# Side-chain replacements in a nanobody designed against Os04g0348600

Target, the Os04g0348600 protein from Oryza: MAQRVGHSADGVFVMIVDEDKSHANFARGMLSSLNFHVIVYSSPVNALVFLENNAQDVAVVLAAVDMKQLSGFQFLEAARVKRQDLQVISK

Starting nanobody, numbered sequentially like the target: QVKLEESGGGLVQAGRSLRLSCAASEHTFSSYVMGWFRQAPGKERESVAVITPSGGIISYADSVKGRFTISRDNAKKTLYLQMNSLKPEDTAVYYCAAFDANDPDSDSWGQGTQVTVSS

This is the structural model for those sequences.
Amino acid sequence: MAQRVGHSADGVFVMIVDEDKSHANFARGMLSSLNFHVIVYSSPVNALVFLENNAQDVAVVLAAVDMKQLSGFQFLEAARVKRQDLQVISK
Amino acid sequence: QVKLEESGGGLVQAGRSLRLSCAASEHTFSSYVMGWFRQAPGKERESVAVITPSGGIISYADSVKGRFTISRDNAKKTLYLQMNSLKPEDTAVYYCAAFDANDPDSDSWGQGTQVTVSS
């Protein structure tokens, strides 16, 4: 299930994608404490569904490299189909 | 849980093509993210290709990019994998998978179909 925080009029989010839920929650807490609006997905395939419908709402993606449903490289390349200018940071 | 049945595997020579099919039994097939995965002997299962419900986003493993094409026919509840220019390293059991965006505990997997590519 997607964790969507912030519904602000600026409509721009940092998306975190990491199958390790504790790592994803830690990153969410850190970014939120720095006043970023954050969306968290523990499922990269579900994150792709969100991007298919809402790519304009995401400015930056932080994706884990080692994911089972698809690799971080597969995810990031796929995400850029909807947003070629998407800022992407892998860990 | 959706029931998935793969078909189309077999023994082929390197450089040739195969087309895999996956028939789904679920009326809500069109709402699933679908994927092909493969597992070679002694290796972990890896994602080969993934396609979103609308087909608007498709992802491929680097090792198959430009050679394999995933597609879906939502009316027929069928997923396809066209595998061109097959190489011996493509030898594996290929699995069809369905992922429900609204129920992450409901991932469904087929039994697998063997693809063997001889040099």
């Amino acid at each position: 299930m997607a964790q969507r925080v912030g519904h602000s009029a600026d409509g721009v989010f940092v998306m975190i994608v990491d199958e390790d839920k504790s790592h994803a929650n830690f990153a969410r807490g850190m970014l939120s404490s720095l006043n970023f609006h954050v969306i968290v997905y523990s499922s990269p395939v579900n994150a792709l569904v969100f991007l298919e419908n809402n790519a304009q709402d995401v400015a930056v993606v932080l994706a884990a490299v080692d994911m089972k449903q698809l690799s971080g490289f597969q995810f990031l390349e796929a995400a850029r189909v909807k947003r070629q200018d998407l800022q992407v940071i892998s860990k | 849980q959706v029931k998935l049945e793969e078909s189309g595997g077999g023994l082929v020579q390197a450089g040739r093509s195969l087309r895999l099919s996956c028939a789904a039994s679920e009326h809500t097939f069109s709402s699933y993210v679908m994927g092909w995965f493969r597992q070679a002997p002694g290796k972990e299962r890896e994602s080969v290709a993934v396609i979103t419900p609308s087909g608007g986003i498709i992802s491929y493993a680097d090792s198959v990019k430009g050679r394999f094409t995933i597609s879906r026919d939502n009316a027929k509840k069928t997923l396809y994998l066209q595998m061109n220019s097959l190489k011996p390293e493509d030898t594996a059991v290929y699995y069809c998978a369905a992922f429900d965006a609204n129920d992450p505990d409901s991932d469904s997997w087929g039994q697998g179909t063997q693809v063997t590519v001889s040099s």

All structures and changes in binding are computed, not measured.

## CDR3 and neighbouring contacts

The first mutant is F99S/D100E. Binder Phe99 rests against target Val45 and Gln69, while Asp100 grazes target Asn46. The predicted effect on affinity is detrimental. No reliable pose emerges; losing the aromatic ring may cost packing, but the two replacements cannot be separated.

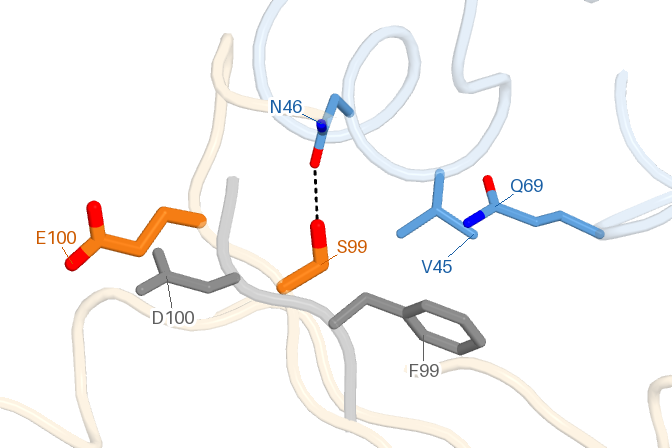
F99S/D100E near target Val45, Asn46 and Gln69, with old side chains gray, new ones orange and target residues blue. Here and below, any dashes link polar atoms that lie close in one sampled model; a bond that most other predictions lack is treated as absent in the text.

F99R alone exchanges the ring that meets target Val45 and Gln69 for a long, charged side chain. Once it is in the sequence, affinity is expected to be lower. The pose is uncertain, but arginine, like serine, is probably a poor partner for the nonpolar valine.

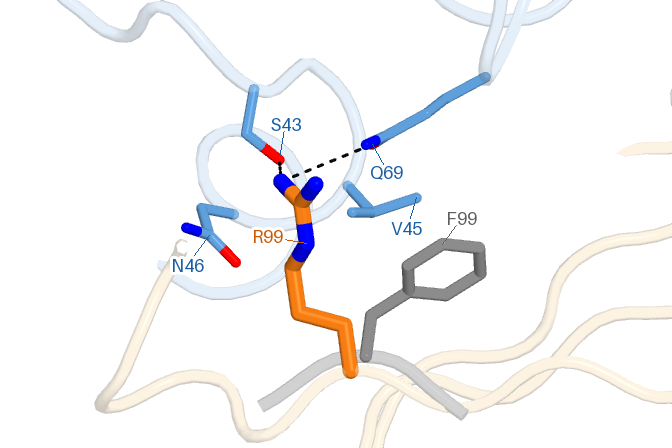
F99R with target Ser43, Val45, Asn46 and Gln69.

A101P replaces an alanine that only brushes target Asn46. It yields a binder predicted to be about equivalent to the incumbent, still the starting design. Pro101 reaches target Val49, and binder Asp105 gains a salt bridge to target Lys21, yet these contacts bring no clear benefit and the replacement is set aside.

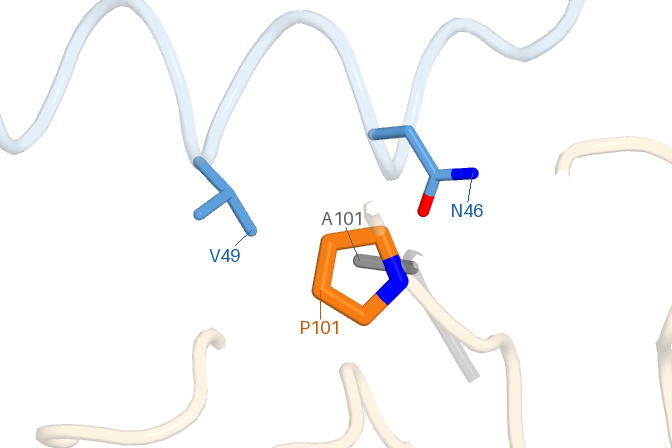
A101P beside target Asn46 and Val49.

In G56F/P104K, binder Gly56 donates a backbone hydrogen bond to target Glu52, and Pro104 lies at the fringe of target Met1 and Asn46. This mutant underperforms the incumbent in predicted binding. Its placement is unresolved, and either an exposed ring or the loss of proline's rigidity could be responsible.

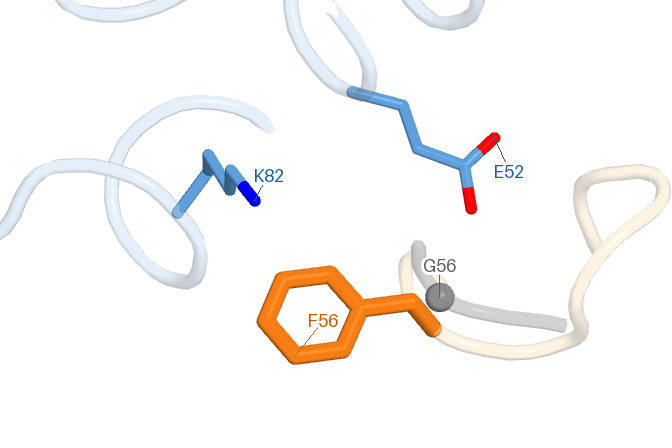
G56F with target Glu52 and Lys82.

## CDR2 and the surroundings of target Glu52

S54R/G55A alters a serine that hydrogen-bonds to target Glu52 and a glycine that scarcely contacts it. The computed effect on affinity is beneficial, and the mutant becomes the incumbent. Both new residues bond to Glu52 through their backbones, while Arg54 also lies against it and hydrogen-bonds to target Asn53. Arginine's reach and a less flexible turn may both contribute.

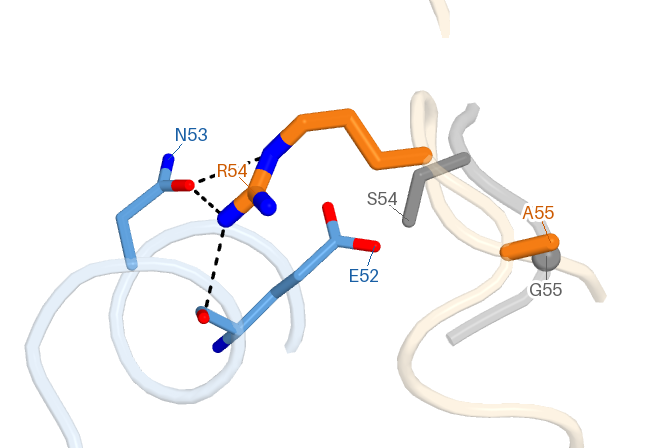
S54R/G55A against target Glu52 and Asn53.

T52R replaces a binder threonine that contacts target Leu48 and Glu52 and hydrogen-bonds to the latter. With it, affinity is predicted to be far lower. No dependable pose is found. Although arginine complements glutamate in charge, it is probably too large for this closely fitted site.

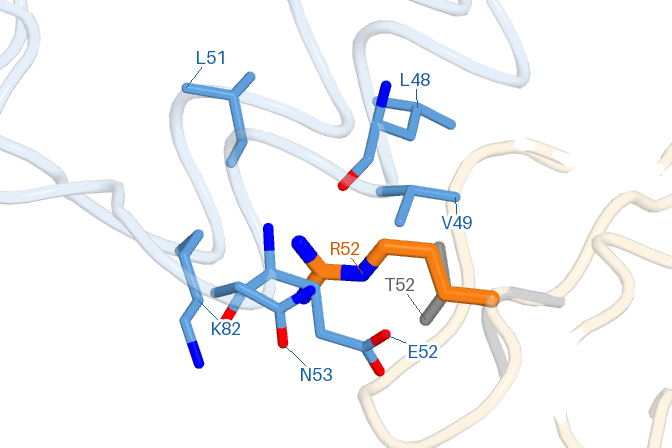
T52R laid onto the earlier design's pose, with target Leu48, Val49, Leu51, Glu52, Asn53 and Lys82.

A101Y/P104L enlarges two CDR3 residues: Ala101, marginally in contact with target Asn46, and Pro104, now against target Met1. The pair yields a looser binder in the prediction. Without a trustworthy pose, crowding by tyrosine cannot be distinguished from a loosening of the loop.

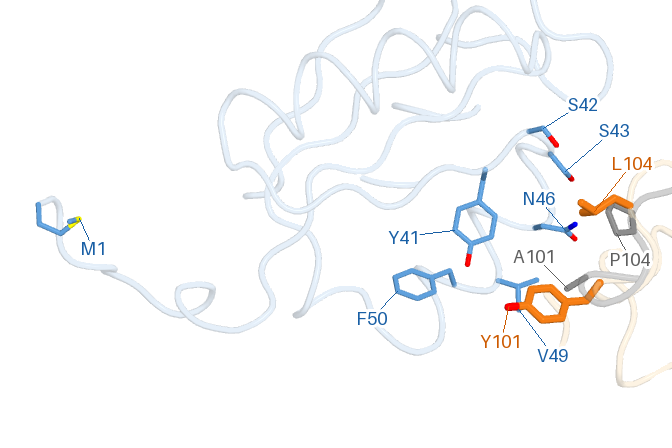
A101Y/P104L near target Met1, Tyr41, Ser42, Ser43, Asn46, Val49 and Phe50.

R54N/I57N changes the arginine that engages target Glu52 and Asn53, and an isoleucine nestled among target Leu48, Leu51, Glu52, Ala78 and Lys82. This mutant falls far behind the incumbent in modelled binding. Its pose is undetermined. An amide probably suits the largely nonpolar pocket poorly, though shortening residue 54 may also matter.

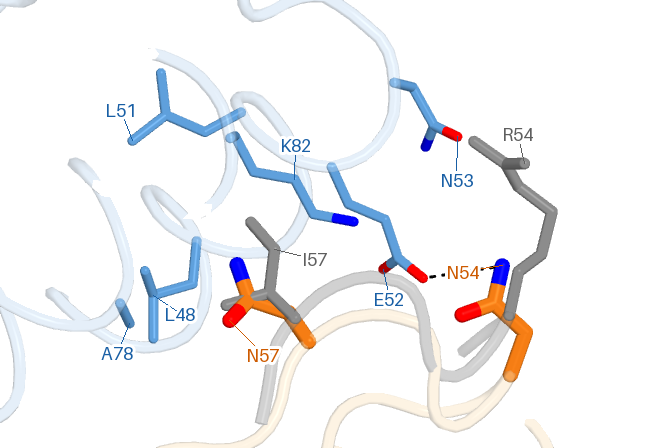
R54N/I57N with target Leu48, Leu51, Glu52, Asn53, Ala78 and Lys82.

T52H/I57V changes two binder residues that share target Leu48 and Glu52 as partners. The expected effect on affinity is detrimental, and the complex is not modelled with confidence. Histidine may crowd the threonine site, as inferred for arginine, while the shorter valine may underfill the pocket.

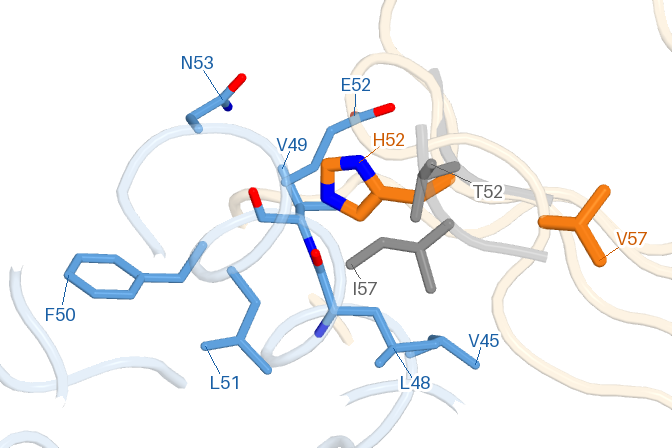
T52H/I57V laid onto the earlier design's pose, with target Val45, Leu48, Val49, Phe50, Leu51, Glu52 and Asn53.

P53I removes a binder proline that sits against target Val49. Once it is introduced, predicted affinity is much lower. No convincing pose remains. Since isoleucine is also nonpolar, the loss probably reflects proline's compact shape or its restraint of the CDR2 turn.

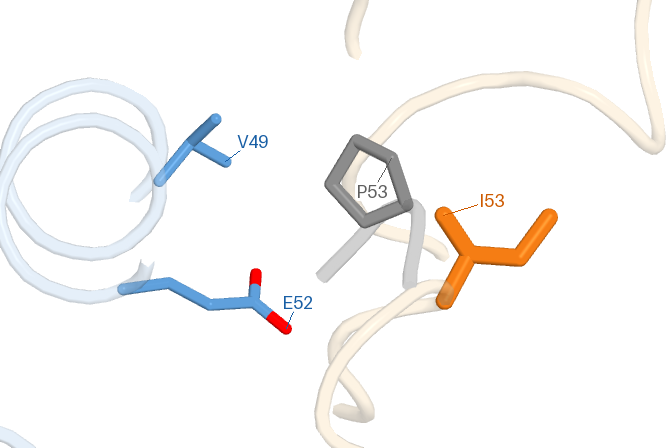
P53I beside target Val49 and Glu52.

G56E adds an acidic side chain to a residue whose backbone bonds to target Glu52. It yields a binder predicted to be tighter, and is carried forward. Glu56 keeps that bond, lies against Glu52 and forms a salt bridge with target Lys82. This pairing, unavailable to glycine or phenylalanine, apparently outweighs repulsion between the two glutamates.

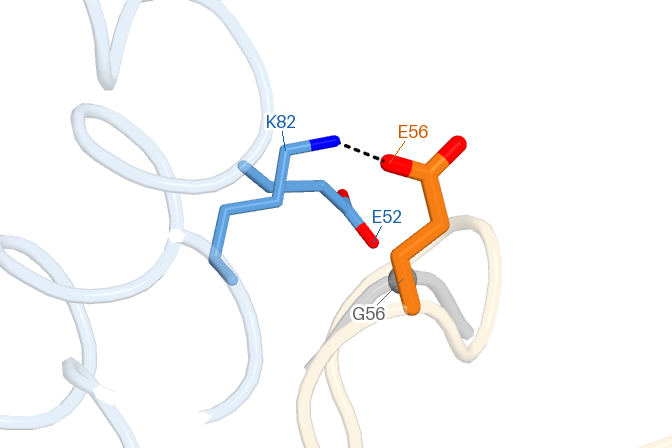
G56E with target Glu52 and Lys82.

## The CDR2 flank, CDR3 and CDR1

In S59L/F99I, binder Ser59 now only skims target Leu70, Gln74 and Ala78, and Phe99 contacts target Val45. The mutant underperforms the incumbent by a wide margin in predicted binding. Its pose is unreliable. Leucine may be too bulky, and isoleucine may not reproduce the ring's flat packing surface.

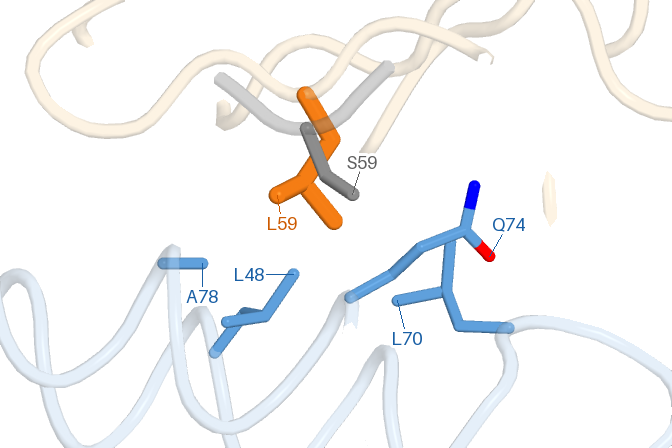
S59L near target Leu48, Leu70, Gln74 and Ala78.

S59A removes just the hydroxyl of that loosely engaged serine. The predicted effect on affinity is beneficial, making this the incumbent. Ala59 settles against target Leu70, suggesting that the site prefers a small nonpolar group to a hydroxyl lacking a steady partner.

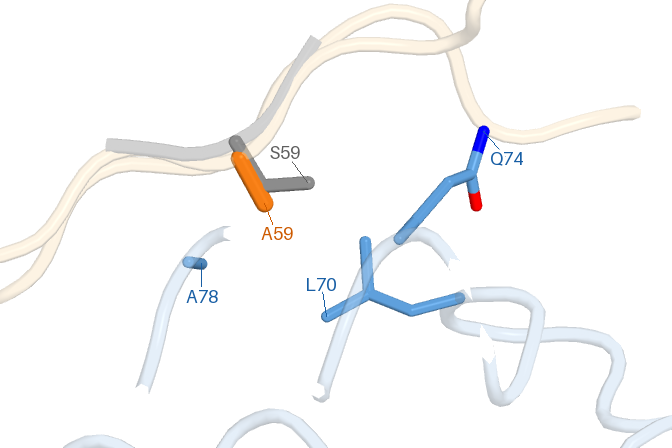
S59A with target Leu70, Gln74 and Ala78.

A101P returns on this background, where Ala101 already contacts target Val49. With it, affinity is expected to be essentially unchanged. Proline simply keeps the same contact, and the incumbent stands.

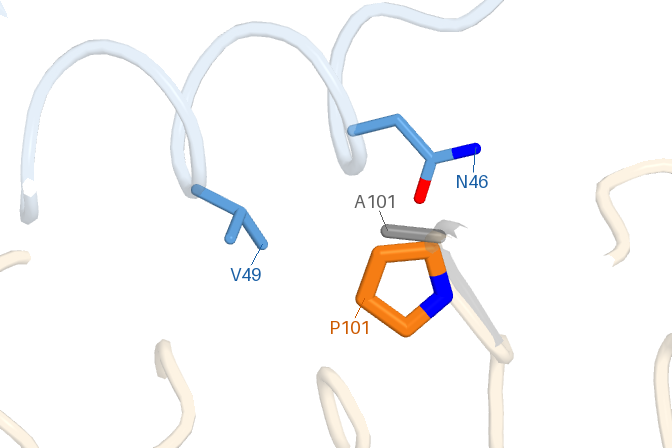
A101P next to target Asn46 and Val49.

A101P/D107P combines that replacement beside target Val49 with one at binder Asp107, which has no persistent target contact. The pair yields a tighter binder in the prediction, and both are retained. The Pro101 backbone hydrogen-bonds to target Asn46, while Pro107 makes no stable contact.

Elsewhere, binder Ala59 shifts from target Leu70 to Gln74, Lys65 and Phe99 gain packing with target Glu77 and Gln69 respectively, and Val50 loses target Val45 and Leu70. Because A101P alone is neutral, the gain appears to need D107P, perhaps through stiffening of CDR3, though D107P is not tested separately.

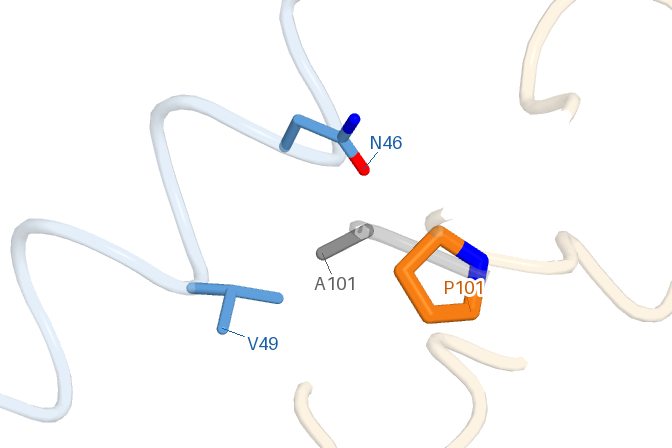
A101P in the double mutant, with target Asn46 and Val49.

V33R replaces a CDR1 valine that packs against target Val45. The mutant is predicted to bind far more weakly than the incumbent. Arg33 contacts target Val45 and Val49 and hydrogen-bonds to Asn46. Binder Val50 and Thr52 gain contacts with target Val45 and Val49 respectively, while Ala59 loses Gln74. The added contacts do not explain the decline; burying a charge against valines may.

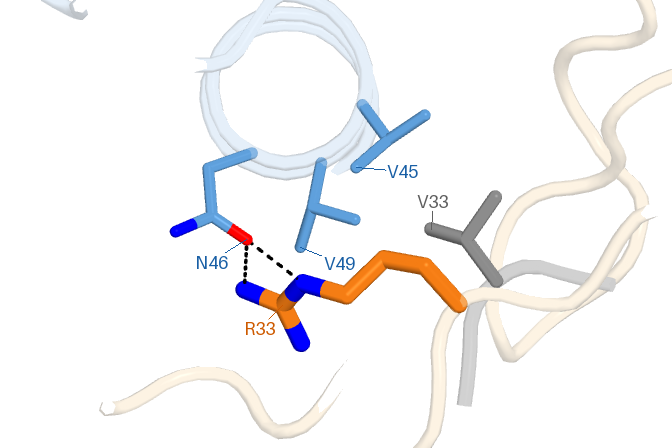
V33R against target Val45, Asn46 and Val49.

## The assembled interface

The best design carries S54R/G55A/G56E/S59A/A101P/D107P. It has a confidently modelled interface and is predicted to bind far better than the starting nanobody.

Its sequence: QVKLEESGGGLVQAGRSLRLSCAASEHTFSSYVMGWFRQAPGKERESVAVITPRAEIIAYADSVKGRFTISRDNAKKTLYLQMNSLKPEDTAVYYCAAFDPNDPDSPSWGQGTQVTVSS

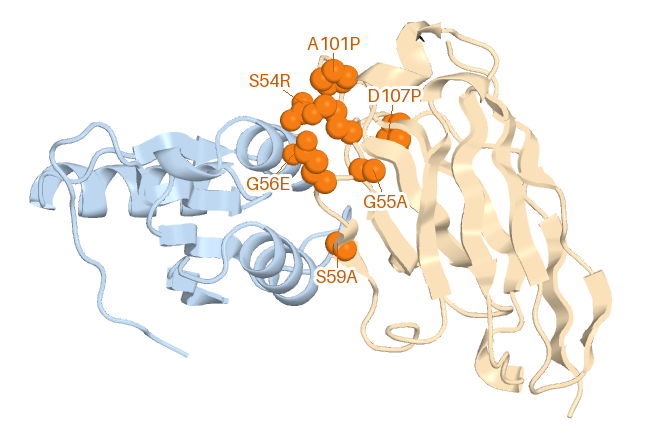
The whole final complex, with the target pale blue, the binder pale orange and side chains that differ from the start as orange spheres.

The predictions favor a CDR2 fitted closely around target Glu52: a compact hydrogen-bonding threonine at binder position 52, proline at 53 against target Val49, and backbone bonds from 54 to 56. Arginine at 54, paired with alanine at 55, reaches target Asn53, and glutamate at 56 complements target Lys82.

Nonpolar packing is favored on either side, with binder Ile57 among target Leu48, Leu51 and Ala78, a small alanine at 59, and Val33 and aromatic Phe99 against target Val45. In CDR3, the predictions favor prolines at 101 and 107 together, and keeping Pro104, although it is only varied alongside other replacements. Binder Ser47 and Lys65, never varied, add a hydrogen bond to the backbone of target Gln69 and a salt bridge to target Glu77.

The replacements to avoid, on these predictions, are those that add bulk at 52, remove Pro53 or put arginine beside target Val45. Paired replacements also argue, less directly, against a polar or shorter residue at 57 and a large one at 59.